The target, a YbaB/EbfC family DNA-binding protein from Mycobacteriaceae: MTGLADRVVARIARQRDLLHSLNEHCDAIRVRATTRNRAVSVEVDAMGGLTDLTLGSAATQLSPNDLSELIVNIGQTAAKAALSRRDQLVAQFRAEFDQLRADPSDEPHGNPT

The starting binder, a 124-residue nanobody: QVQLVESGGGLVQAGGSLRLSCAASRRIYDNYSMAWFRQAPGKEREFVAKINWNLGRTTYGDSVKGRFTISRDNAEYLVYLQMDSLKPEDTAVYYCAAIPEIALDGDPDAHDYWGQGTQVTVSS

Modelled complex:
């Protein structure tokens, strides 16, 4: 049936577009964590990669070891938040993707009644 | 909104011990430090103890060092203040506070949250 084949192809195209949209939104995730005194501000991507680091004047009050430890801990805090945002996007994608698979208009007439 | 509820206060004889507890009415983010303050009648509020959000580092006021211990239960979001070797000058209302140390995509100047306080009275 030519009409059925056209509907299947259209559904696959919509699924592809949804996957591309998920990838774009995940790639755009940035989380910035900033200390209350603004001594340290870090930005991370969805993979927890450091994309920016800013040190304020309050950072000069810290020993090198304390500053290093703070940077690692604030970076890990930001990475945890970025992963949580990515998980939310993936969950939304799964729901939308599953709805496309379950669309009754694309269902073959293989009737159970 | 975070609401903090202190418990465990009461009357105790000098030299005795008490343990205060602080429970949050809402999940506190991992970027909060938890602290205890106290205020005696007619005095300014005094810092007692803080447990830092990141590695659980503790800081104590000079008047309580060696006698008080702050700790937390991360699974239950509870904070404790173990008070040993109590003195009459420890008599005060004790307040739990949540201090946001890290802002995630926001203003790091967000305000602290405070409990209503619990009375501790140390008799001679």

The site combines a strand, target residues 31 to 35, with a helical surface from Asp66 to Arg85. The binder's CDR3 pairs backbone to backbone with the strand, sets Ile102 and Leu104 against hydrophobic side chains, and offers aspartates to target Arg36, Arg38 and Arg85. CDR2 lies over target Asp66, Glu69 and Asn73, and CDR1 reaches target Lys80. Numbering is sequential along each chain, with no antibody scheme, and every substitution is in the binder. All structures and effects here are computed, and none has been measured.

The first candidate changes Asn54 to Ile, Asp105 to Glu and Ala110 to Gly, and ranks far worse than the start. It cannot be placed reliably on the target. Asp105 originally bonds to the backbone of target Arg32 and pairs with target Arg85, so a longer acid may fit poorly, but the other substitutions could be responsible.

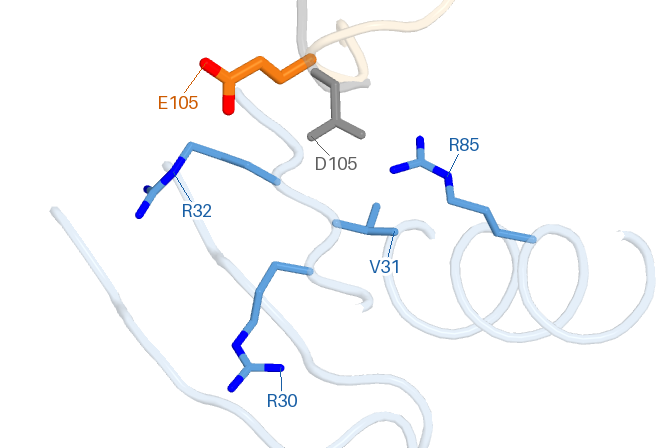
Asp105 to Glu, old side chain gray and new orange, with target Val31, Arg32 and Arg85 in blue. Here and below, any dashes link polar atoms that lie close in one sampled model; the text goes by what most predictions agree on, which may be fewer bonds.

Trp53 to Arg, Asn54 to Ala and Leu104 to Val together come out behind in the prediction. The first two alter residues resting on target Asn73, and the third shortens one lying against target Ala33 and Ala81. The resulting pose is too uncertain to show which matters.

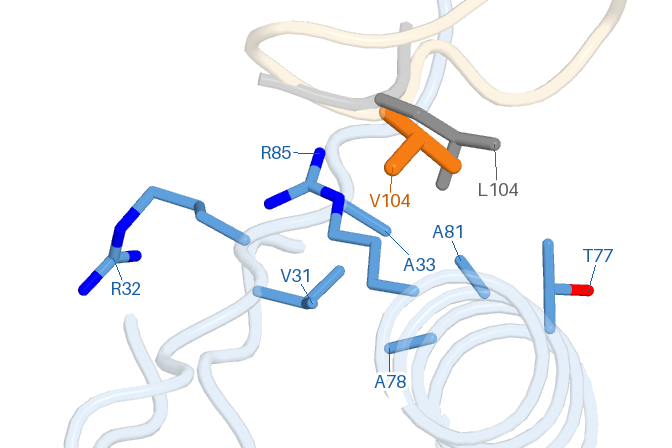
Leu104 to Val near target Val31, Ala33 and Ala81.

Pairing Asn54 to Thr with Pro100 to Lys is predicted to weaken binding greatly. Again no dependable pose emerges. Lysine might be repelled by target Arg36, which the proline grazes, or branched threonine might sit badly against target Asn73.

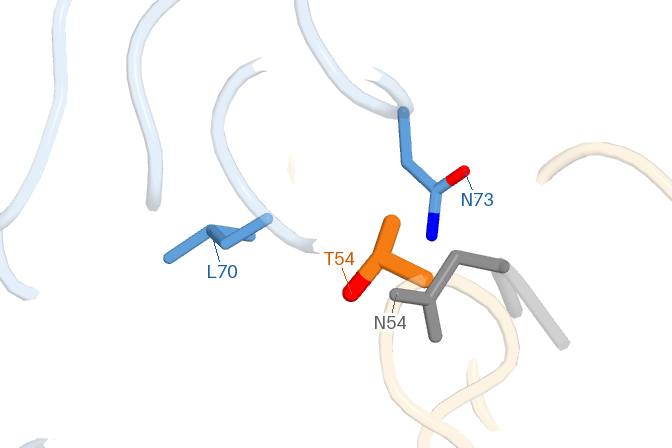
Asn54 to Thr beside target Leu70 and Asn73.

Trp53 to Thr, alone, ranks worse. The indole lies against target Asn73, and a small side chain probably cannot supply the same surface, although the new complex is too uncertain to read.

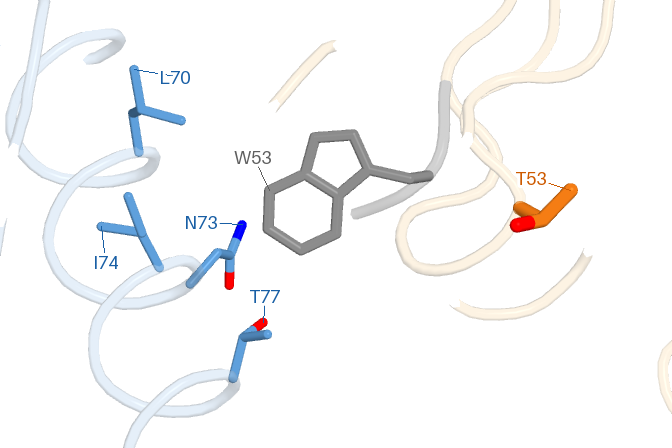
Trp53 to Thr, with the variant laid onto the earlier pose, near target Leu70, Asn73, Ile74 and Thr77.

Pro100 to Val with Ala103 to Phe is predicted to stabilize the complex. Where proline only brushes target Arg36, Val100 makes a backbone hydrogen bond to it. Phe103 keeps the backbone pairing with target Thr34 and adds packing on that same arginine, whose flat, charged end suits an aromatic ring. Binder Asn54 also gains a hydrogen bond to target Asn73, and binder Ile102 now reaches that residue too. Either substitution could carry the gain, and both are kept in the best design so far.

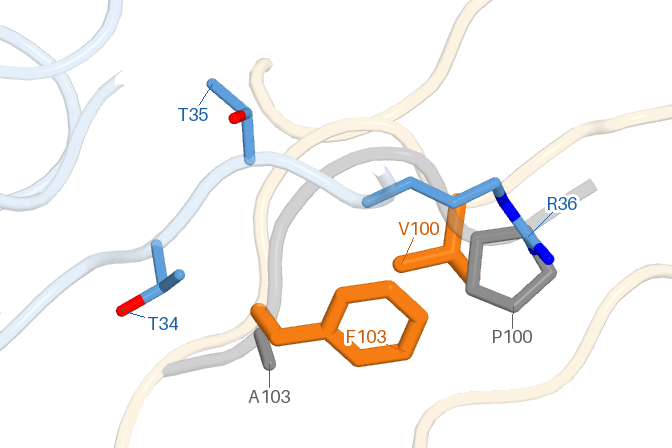
Pro100 to Val and Ala103 to Phe along target Thr34, Thr35 and Arg36.

On that background, Asn31 to Ala, Asn54 to Tyr and Ile102 to Gln rank far worse. Ala31 loses a faint contact with target Thr77. Tyrosine spreads over target Glu69, Leu70 and Asn73, but binder Arg57 loses its salt bridge to that glutamate. Gln102 hydrogen-bonds to target Thr77 while leaving target Ala33 and Asn73. The new contacts apparently fail to repay the lost ones.

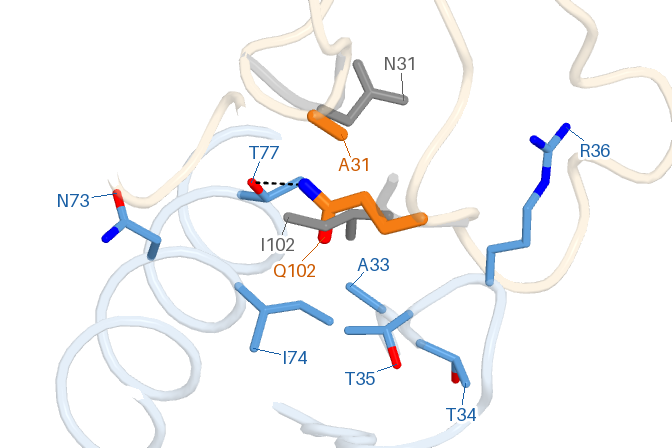
Ile102 to Gln and Asn31 to Ala, with target Ala33, Asn73, Ile74 and Thr77.

Changing Asn54 to Ala, Leu55 to Gly and Val100 back to Pro is expected to hurt. The trimmed CDR2 gives up its hydrogen bond to target Asn73, most of its packing there, and its salt bridge to target Glu69. Proline keeps the backbone bond to target Arg36, so CDR2 is the likelier source of the loss.

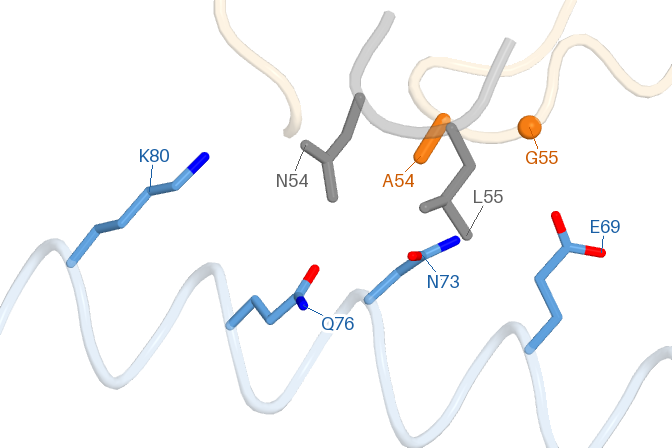
Asn54 to Ala and Leu55 to Gly facing target Glu69 and Asn73.

With Glu101 to Ser and Ile102 to Asn, the candidate comes out far behind in the prediction. It has no trustworthy pose. The original residues join backbone pairing at target Arg36 to packing around target Ile74, so disturbing both may unseat CDR3.

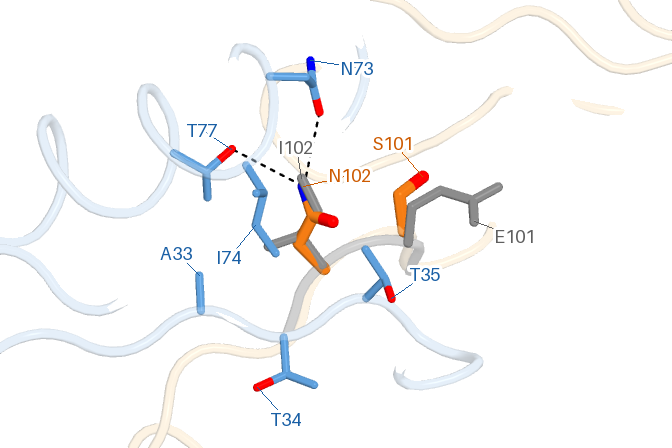
Glu101 to Ser and Ile102 to Asn near target Ala33, Thr35 and Ile74.

Ile102 to Asn by itself ranks worse, though less severely than the pair. Asparagine hydrogen-bonds to target Asn73 and Thr77 and still meets target Ile74, but no longer reaches target Ala33. Polar bonds seem a poor exchange for hydrocarbon between strand and helix.

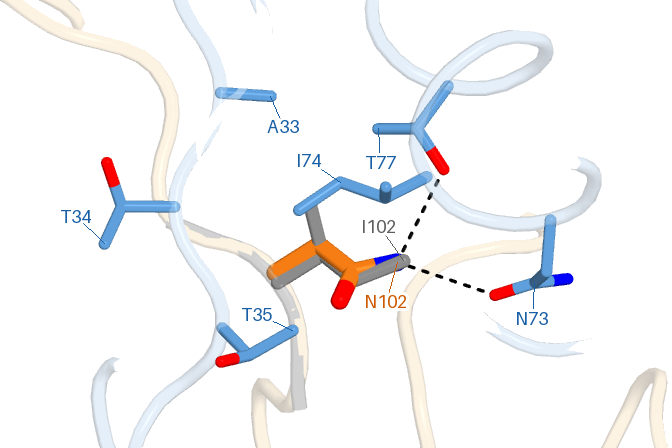
Ile102 to Asn among target Ala33, Asn73, Ile74 and Thr77.

Arg57 to Tyr, Phe103 to Ile and Asp112 to Tyr are together predicted to destabilize the complex severely. Neither tyrosine holds a steady contact, so the salt bridges from position 57 to target Asp66 and Glu69, and from 112 to target Arg36, vanish. Ile103 also lacks the ring's packing on that arginine. The binder shifts, and new pairings, such as its Arg26 with target Glu69, evidently do not compensate.

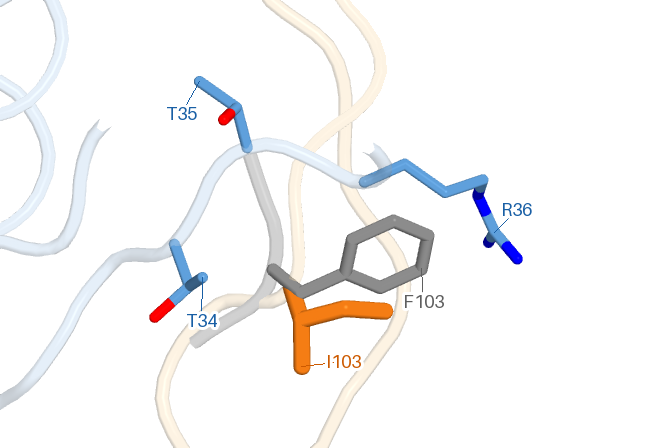
Phe103 to Ile beside target Thr34, Thr35 and Arg36.

Glu101 to Asp ranks far worse. Both the charge and the backbone bond to target Arg36 survive, so the local contacts do not explain it. Elsewhere, binder Asp30 loses its salt bridge to target Lys80, and contacts with target Asn73 thin out, suggesting that the shorter side chain changes how the loops sit.

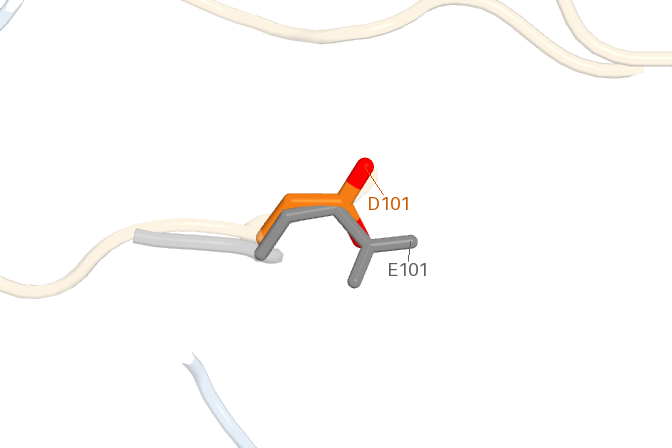
Glu101 to Asp, with no target residue close enough to be drawn.

The prediction puts Ile102 to Thr behind. Threonine keeps the branched shape and still meets target Ala33 and Ile74, but falls short of target Asn73 and Thr77. It is probably too small or too polar here.

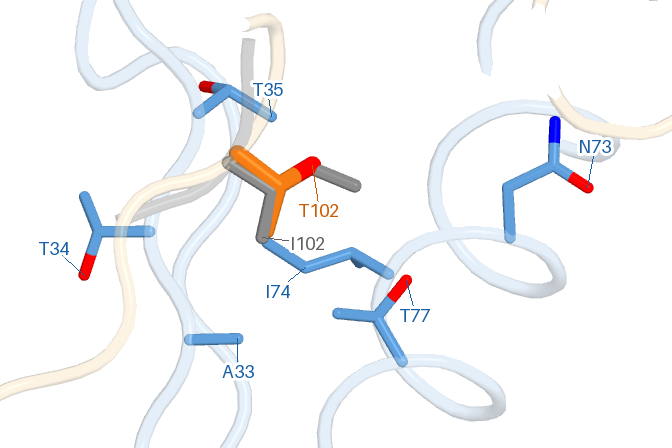
Ile102 to Thr with target Ala33, Asn73, Ile74 and Thr77.

Combining Arg57 to Gly, Ile102 to Val and Phe103 to Leu is predicted to weaken binding. Glycine abandons target Asp66 and Glu69, valine has the same reduced reach as threonine, and leucine does not cover target Arg36. Binder Trp53 gains packing on target Asn73 and Thr77, but seemingly too little to offset these losses.

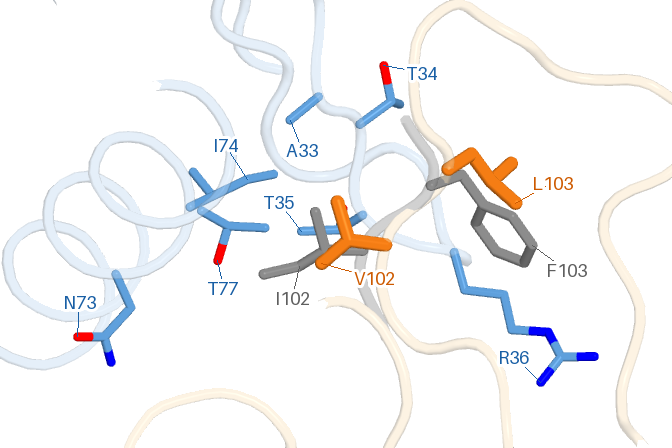
Ile102 to Val and Phe103 to Leu near target Ala33, Arg36 and Ile74.

Asp30 to Gln is expected to hurt. The neutral amide loses both the salt bridge and the packing with target Lys80 and finds no other partner, which argues for a negative charge at this CDR1 position.

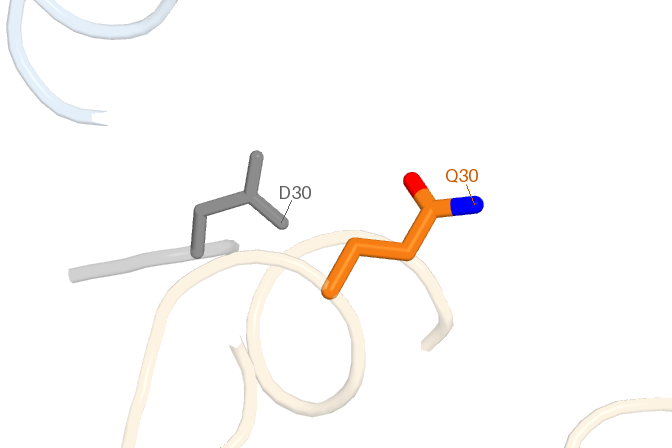
Asp30 to Gln, with the old binder laid onto the new pose and no target residue close enough to be drawn.

Tyr29 to Ser, Leu104 to Val and His111 to Lys come out ahead in the prediction. The contacts offer no clear reason. Positions 29 and 111 have no steady target partner before or after, valine only skims target Ala33 and Ala81 where leucine rested, and binder Ile102 slips away from target Ala33 and Asn73. All three pass into the best design so far, with no way to apportion credit.

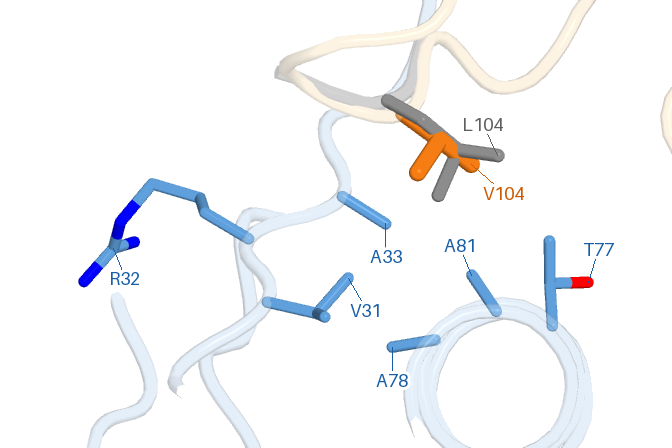
Leu104 to Val facing target Val31, Ala33, Thr77 and Ala81.

Added to that design, Arg57 to Trp is predicted to strengthen binding. The salt bridges give way to packing on target Asp66 and a hydrogen bond to target Glu69. Binder Leu55 gains contact with target Leu70, and binder Asn31 bonds to target Thr77. Indole offers a broad face together with a hydrogen-bond donor, which may suit this patch better than a flexible cation. Tyrosine could in principle do likewise, but it made no steady contact in its candidate, where other residues also changed. The tryptophan is kept.

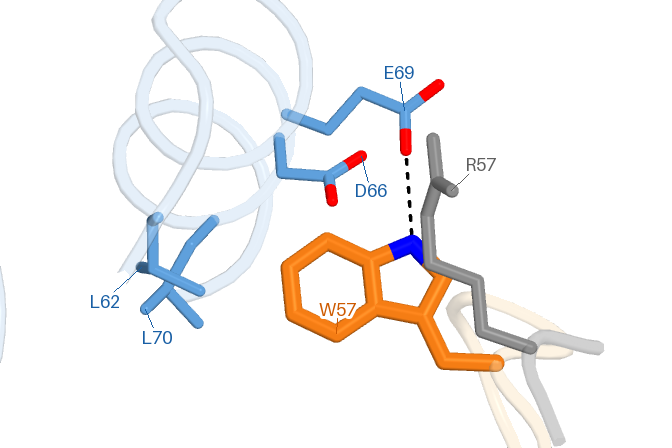
Arg57 to Trp with target Leu62, Asp66, Glu69 and Leu70.

The best design overall carries Tyr29 to Ser, Arg57 to Trp, Pro100 to Val, Ala103 to Phe, Leu104 to Val and His111 to Lys. It ranks far better than the start, and its interface is predicted with confidence.

Its sequence: QVQLVESGGGLVQAGGSLRLSCAASRRISDNYSMAWFRQAPGKEREFVAKINWNLGWTTYGDSVKGRFTISRDNAEYLVYLQMDSLKPEDTAVYYCAAIVEIFVDGDPDAKDYWGQGTQVTVSS

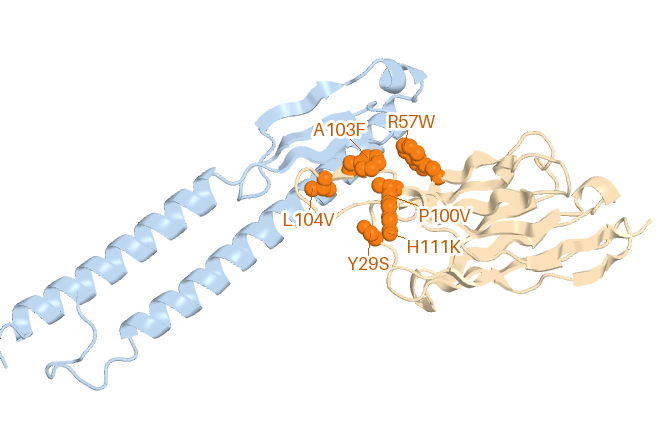
The whole final complex, target pale blue and binder pale orange, with side chains that differ from the start as orange spheres.

Against this target, the predictions favor a CDR3 whose backbone pairs with target Arg32, Thr34 and Arg36 through binder positions 105, 103 and 101. They prefer glutamate to aspartate at 101, and hydrophobic isoleucine at 102 against target Ile74 and Thr77. Around target Arg36 they favor binder Val100 and Phe103, supported only as a pair, with binder Asp112 retaining its salt bridge.

Along the helical surface, they favor an acid at binder position 30 for target Lys80, and tryptophan at binder positions 53 and 57. Binder Asn54 and Leu55 supply an amide for target Asn73 and hydrocarbon for target Leu70. Every candidate altering them falls behind, though neither is changed alone. The changes to avoid are smaller or polar residues at 102, a shorter acid at 101, loss of charge at 30, and stripping CDR2 of its bulk.